Student: What surface does this minibinder cover on its target, the addiction module toxin RelE from Bacteroidota?

The target sequence is: MARRLIWSVEARNSRKSIFDYWNNRNKSKVYSRKLNLLFNTNLKIVIQLPESGKPTFREDTKFIIVSHFEVFYKITPNEIVVLDIWDTRQNPENFQIK

The starting binder is: SEEEDRRREEREDRLLRLYLKLRKLLRRLVDRAAKEAGEEAEARRVLAEFFREVAAAVGGRTDSEEELAEKMRALKRIYEEARRKLKALVARGR

Tutor: It covers several strands and an adjoining loop. Binder helix 1 lies across the target's aromatic F63, F72 and W86, with salt bridges to residues including R58, E70 and K74. Helices 1 and 2 together cradle target F57. All structures and changes in binding here are computed, not measured.

Student: The start is our reference. Binder R23 touches target F63 and pairs with E70, while binder V54 rests against target F57. How is binding affected by R23E/V54S?

Tutor: Very negatively, by prediction. No reliable bound arrangement emerges. Glutamate may repel E70, and serine offers F57 less nonpolar surface, but their effects cannot be separated.

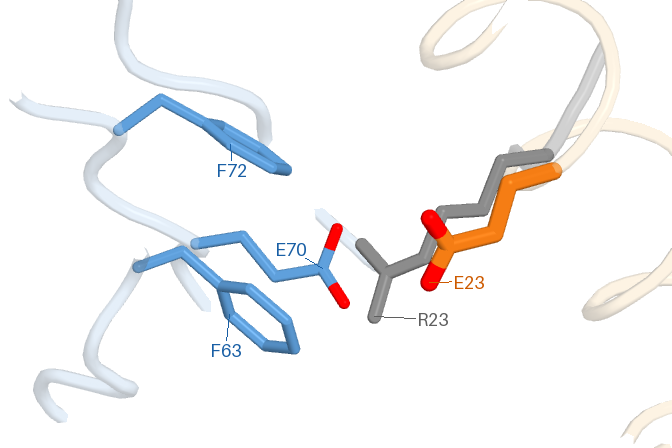
R23E overlaid on the reference pose near target F63, E70 and F72, with the old side chain gray, the new orange and target residues blue. The close-ups each come from a single predicted structure, whose polar contacts are dashed; the text goes by what most predictions agree on, which may be fewer bonds.

Student: Binder L25 and D31 make no lasting target contact. Imagine a candidate differing only by L25E/D31Y. How would its affinity compare?

Tutor: Predicted affinity is higher, so this becomes the reference. Y31 now lies against target R89, while E25 has no regular partner. The ring plausibly helps, though either mutation could contribute.

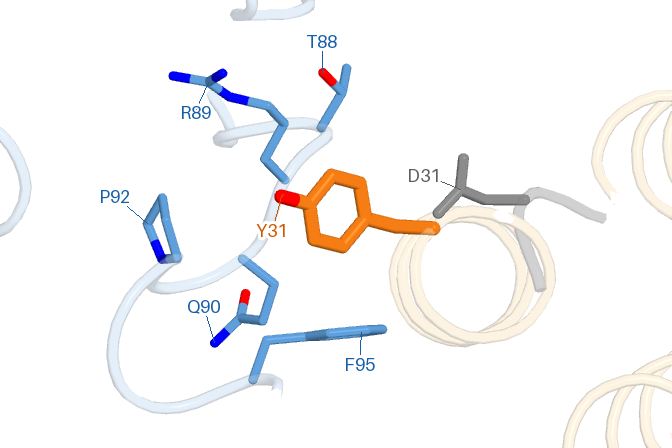
D31Y beside target T88, R89 and Q90.

Student: Binder K24 forms a salt bridge with target D84 and touches W86, and binder V54 meets target F57. Is binding lower or higher after K24R/V54E?

Tutor: Lower, as modelled. R24 keeps W86 but loses the bridge, and E54 only grazes F57. Arginine may fit that bridge poorly, and a carboxylate is probably an awkward neighbor for phenylalanine.

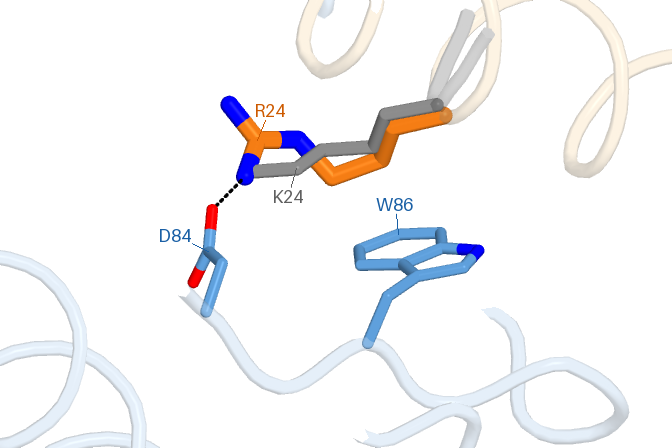
K24R with target D84 and W86.

Student: Binder Y19 leans on target F57, while binder R23 contacts target F63, F72 and E70. Tell me what Y19L/R23N does to affinity.

Tutor: It sharply lowers predicted affinity, leaving the binder's placement uncertain. Leucine lacks tyrosine's ring, and asparagine lacks arginine's reach and charge. Either loss could matter.

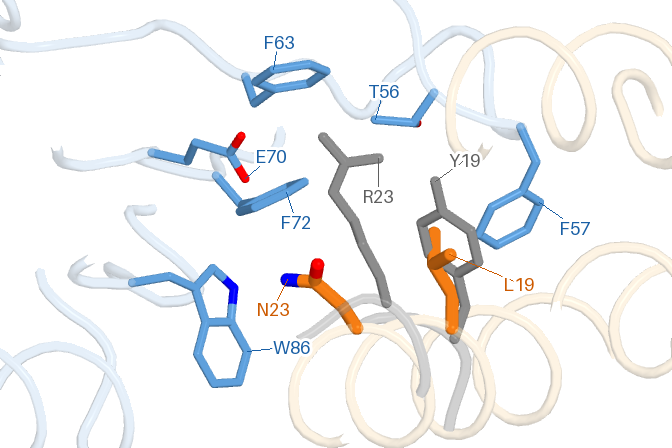
Y19L/R23N near target F57, F63, E70 and F72.

Student: Binder R28 touches and hydrogen-bonds to target Q90, and binder Y31 meets target R89. Is R28E/Y31S better, worse or the same for binding?

Tutor: Far worse in the prediction. The binder shifts, E28 just brushes R89 and Q90, and S31 has no stable contact. Both shorter side chains probably offer this loop less to rest against.

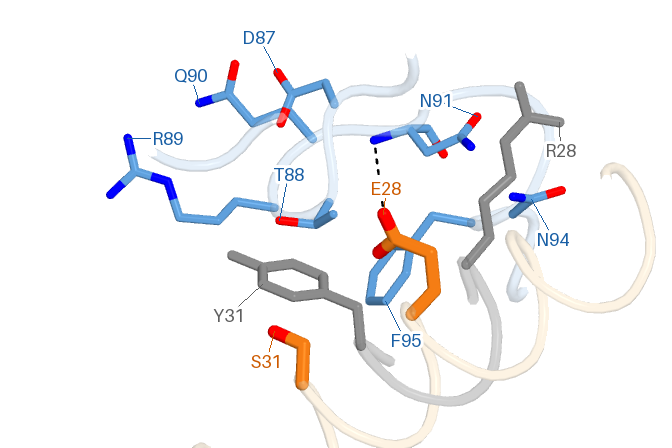
R28E/Y31S along target T88, R89, Q90 and N91.

Student: Binder Y19 sits against target F57, which binder A55 only skims. How is binding affected by Y19L/A55M?

Tutor: Predicted binding suffers badly, with no dependable placement. Methionine may crowd F57. Both candidates containing Y19L fare poorly, which suggests the tyrosine matters, but neither isolates it.

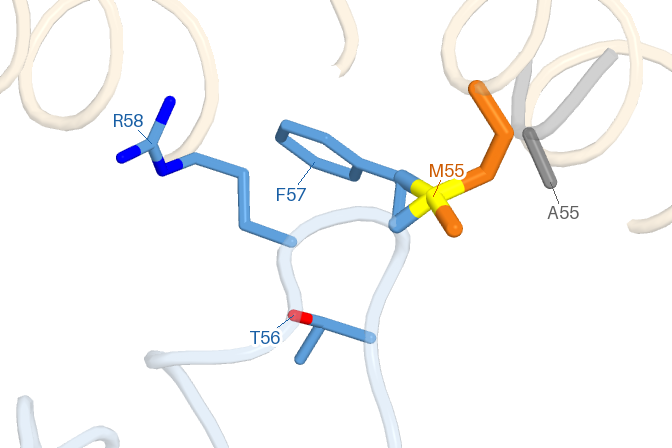
A55M beside target T56, F57 and R58.

Student: Suppose the only mutation is Y31F, where the binder's tyrosine meets target R89. How would affinity compare?

Tutor: Computed affinity is comparable, and the reference keeps Y31. Phenylalanine still contacts R89, suggesting that the ring does the work and the hydroxyl adds little.

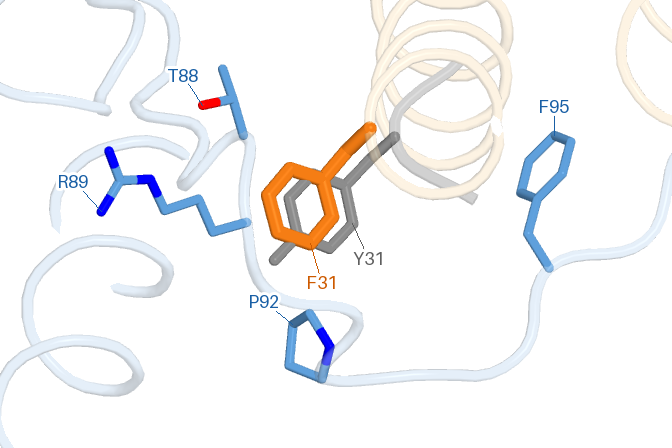
Y31F near target T88, R89 and P92.

Student: With binder Y19 against target F57, and binder R23 against target F63, F72 and E70, is binding lower or higher after Y19R/R23P?

Tutor: Much lower, by prediction, and no convincing complex forms. Proline cannot pair with E70 and tends to break helices, while arginine brings a charge beside F57. Either could be responsible.

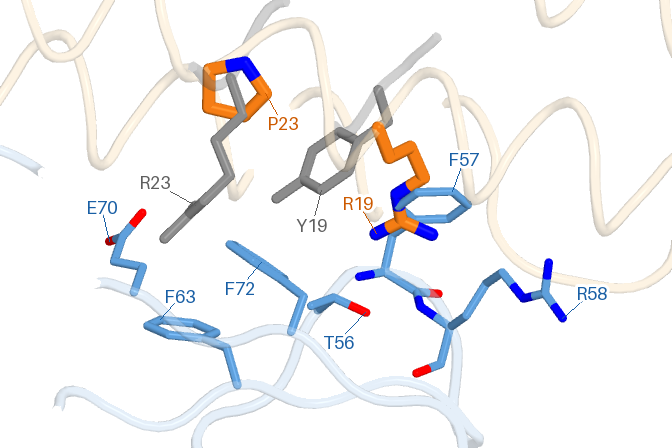
Y19R/R23P overlaid on the reference pose near target F57, F63, E70 and F72.

Student: Binder K24 pairs with target D84 and lies against W86. Tell me what K24I does to affinity.

Tutor: It greatly lowers predicted affinity. I24 touches target W86 and T88, but the salt bridge is gone, as is binder E12's backbone hydrogen bond to target R58. Nonpolar contact apparently cannot replace lysine's particular combination of shape and charge.

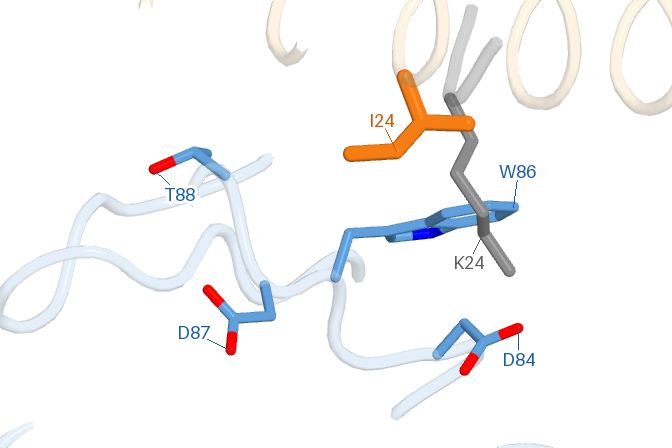
K24I beside target D84, W86 and T88.

Student: Binder E9 forms a salt bridge with target K74, and binder L20 rests on target F72. Is E9D/L20R better, worse or the same as the reference?

Tutor: Far worse, as computed, with no trustworthy bound structure. Aspartate may fall short of K74, and arginine would push a charge into a nonpolar patch. Their shares of the loss are unknown.

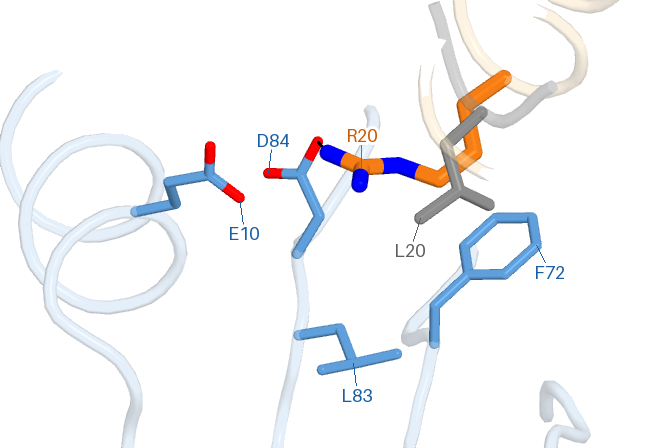
L20R near target E10, F72, L83 and D84.

Student: How is binding affected by R23K alone, at the binder arginine that contacts target F63, F72 and E70?

Tutor: Predicted binding falls steeply, and the binder's position becomes uncertain. Positive charge alone seems insufficient. Arginine's longer reach and flat guanidinium group probably let it pair with E70 while lying against the aromatic rings.

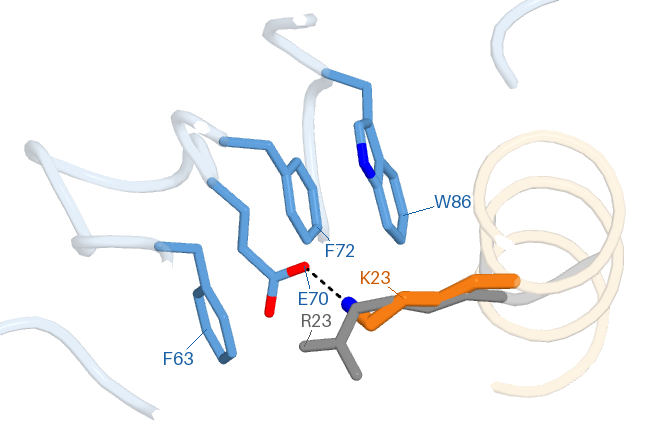
R23K among target F63, E70, F72 and W86.

Student: Imagine changing only the binder tyrosine beside target R89, with Y31E. How would affinity compare?

Tutor: It is expected to be lower than the reference's. E31 still touches R89, but no salt bridge appears despite the opposite charges. Together with Y31F, that suggests this spot prefers a broad aromatic face.

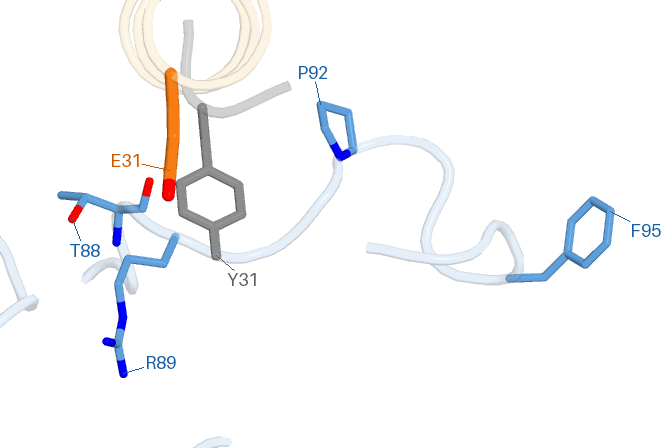
Y31E near target T88, R89 and P92.

Student: Binder R27 has a salt bridge to target E70 and touches W86. Is binding lower or higher after R27A?

Tutor: Higher, as modelled, making this the new reference. A27 only skims target E70, W86 and T88, but other contacts appear: binder L20 with target L83, binder R23 with target W86, and binder Y31 with target T88. Removing a bulky side chain may let the helix settle more snugly, outweighing the lost bridge.

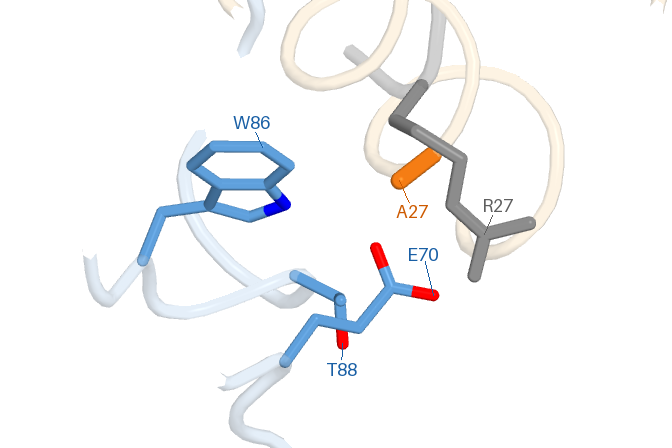
R27A beside target E70, W86 and T88.

Student: In this reference, binder K24 rests on target W86, while E80 in binder helix 3 has no lasting target contact. Tell me what K24E/E80T does to affinity.

Tutor: Computed affinity drops sharply, without a reliable pose. K24E is the likelier cause, since it brings negative charge near target D84, although E80T cannot be excluded.

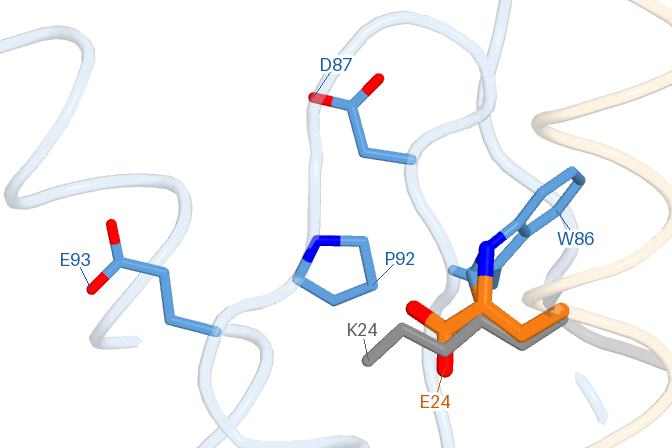
K24E near target W86, D87, P92 and E93.

Student: Binder L20 touches target F72 and L83, and binder K24 touches target W86. Is L20F/K24W better, worse or the same?

Tutor: Far worse, by prediction. The binder finds no well-defined placement. Two larger rings may overcrowd the middle of the interface, and lysine's charge is lost too, so the cause remains unresolved.

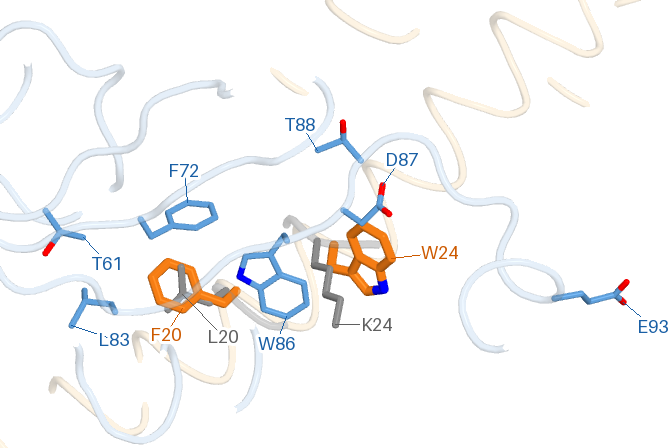
L20F/K24W near target F72, L83 and W86.

Student: Binder A27 lightly brushes target E70, W86 and T88, while K76 in binder helix 3 has no regular target partner. How is binding affected by A27R/K76E?

Tutor: Very negatively, as modelled. R27 regains the E70 bridge and touches T88. The loss fits the idea that arginine's bulk costs more here than its bridge earns, but K76E may also contribute.

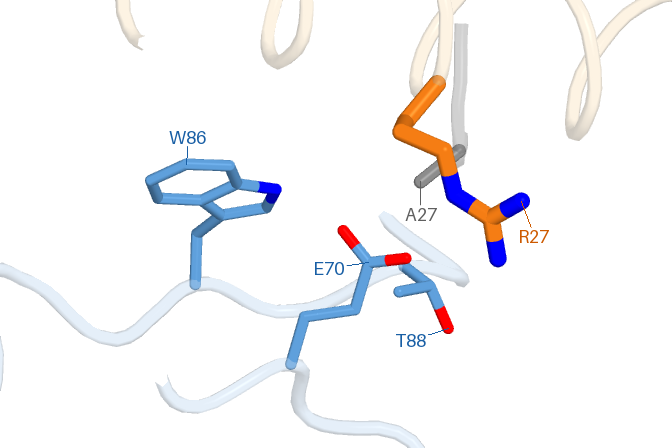
A27R beside target E70, W86 and T88.

Student: Binder R28 now contacts target P92, and F51 in binder helix 2 makes no persistent target contact. Imagine the candidate R28Y/F51E. How would its affinity compare?

Tutor: Predicted affinity is higher, and it becomes the reference. Y28 lies along target R89, Q90, N91 and P92. Binder K24 regains its bridge to target D84 and touches P92, while binder A27 settles against target T88. E51 has no steady partner on the target, so the tyrosine's fit against the loop is the likelier explanation, though it is not isolated.

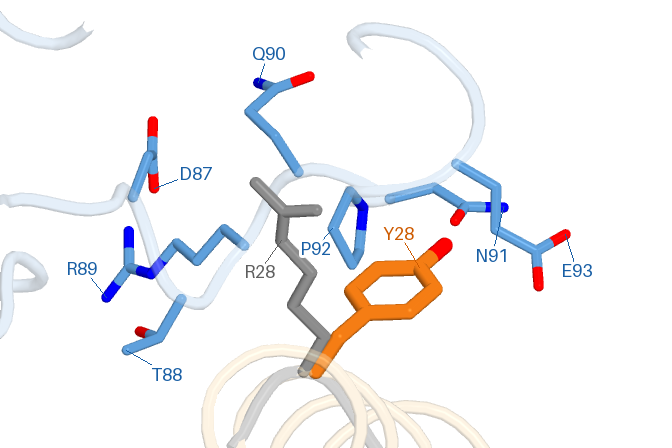
R28Y along target R89, Q90, N91 and P92.

Student: Binder E25 now touches target P92. Is binding lower or higher after E25R?

Tutor: Neither; predicted binding is essentially the same, and the reference keeps E25. Arginine also touches P92, suggesting that this contact depends little on charge.

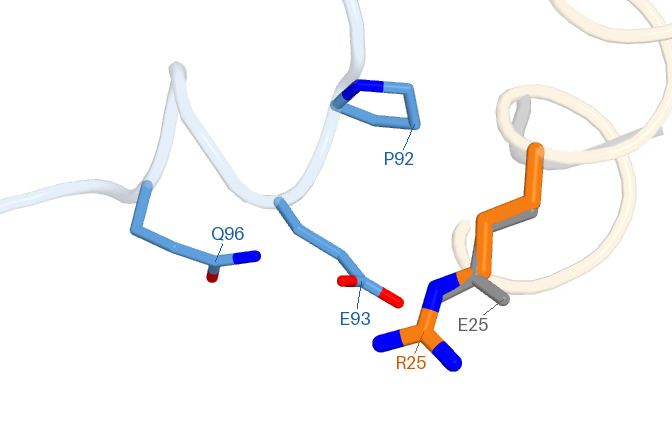
E25R near target P92, E93 and Q96.

Student: With binder E25 against target P92 and binder E80 lacking a stable target contact, tell me what E25R/E80L does to affinity.

Tutor: It leaves computed affinity about unchanged, so neither mutation is kept. R25 retains P92 and adds a salt bridge to target E93, while L80 gains no lasting contact and binder A27 loses its contact with target T88. The gain and loss may cancel, or the bridge may simply be worth little.

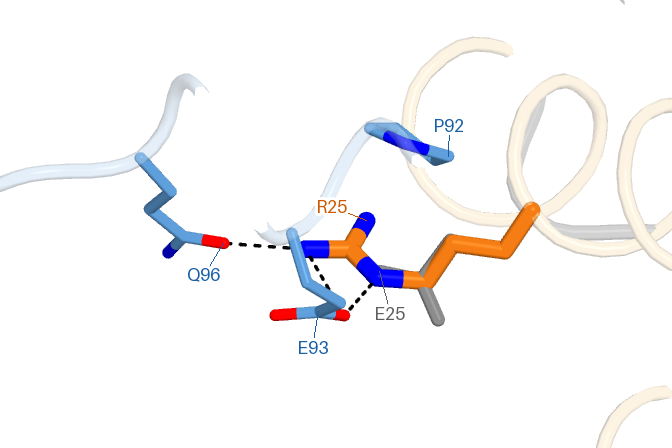
E25R in the E25R/E80L candidate, beside target P92, E93 and Q96.

Student: Which candidate ranks best overall?

Tutor: The one carrying L25E/R27A/R28Y/D31Y/F51E relative to the start. It is predicted to bind far better than the starting binder, and its interface is modelled with confidence.

Its sequence is: SEEEDRRREEREDRLLRLYLKLRKELAYLVYRAAKEAGEEAEARRVLAEFEREVAAAVGGRTDSEEELAEKMRALKRIYEEARRKLKALVARGR

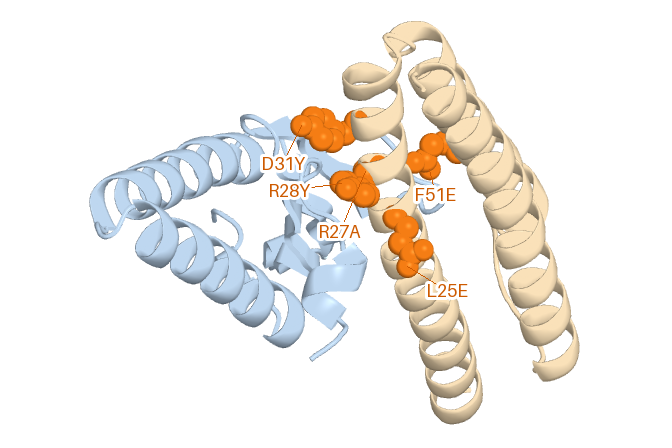
The whole final complex, with the target pale blue, the binder pale orange and side chains that differ from the start as orange spheres.

Student: So what does this target want from a binder?

Tutor: The predictions favor a helix that lies closely across the strands. At its center, binder L20 supplies a moderately sized nonpolar chain for target F72, L83 and W86. Binder R23 pairs with target E70 and binder K24 with target D84, and both also touch W86. Keep arginine at 23, where even lysine fares badly, and lysine at 24, where every candidate with a replacement ranks lower.

On one side, target F57 is enclosed by binder L16, Y19, V54, A55 and V58, while binder E12 and D13 hold target R58. The predictions favor keeping that enclosure largely nonpolar, though the evidence comes from paired mutations. On the other side, they favor a small residue at binder position 27 and aromatic rings at 28 and 31, against the target loop from T88 to P92. Binder position 25 tolerates either charge.

They argue against bulk at 27, charge or extra size at 20, proline within the binding helix, and glutamate at 23, 24, 28, 31 or 54. A salt bridge appears worth having only when the surrounding side chains can still fit closely.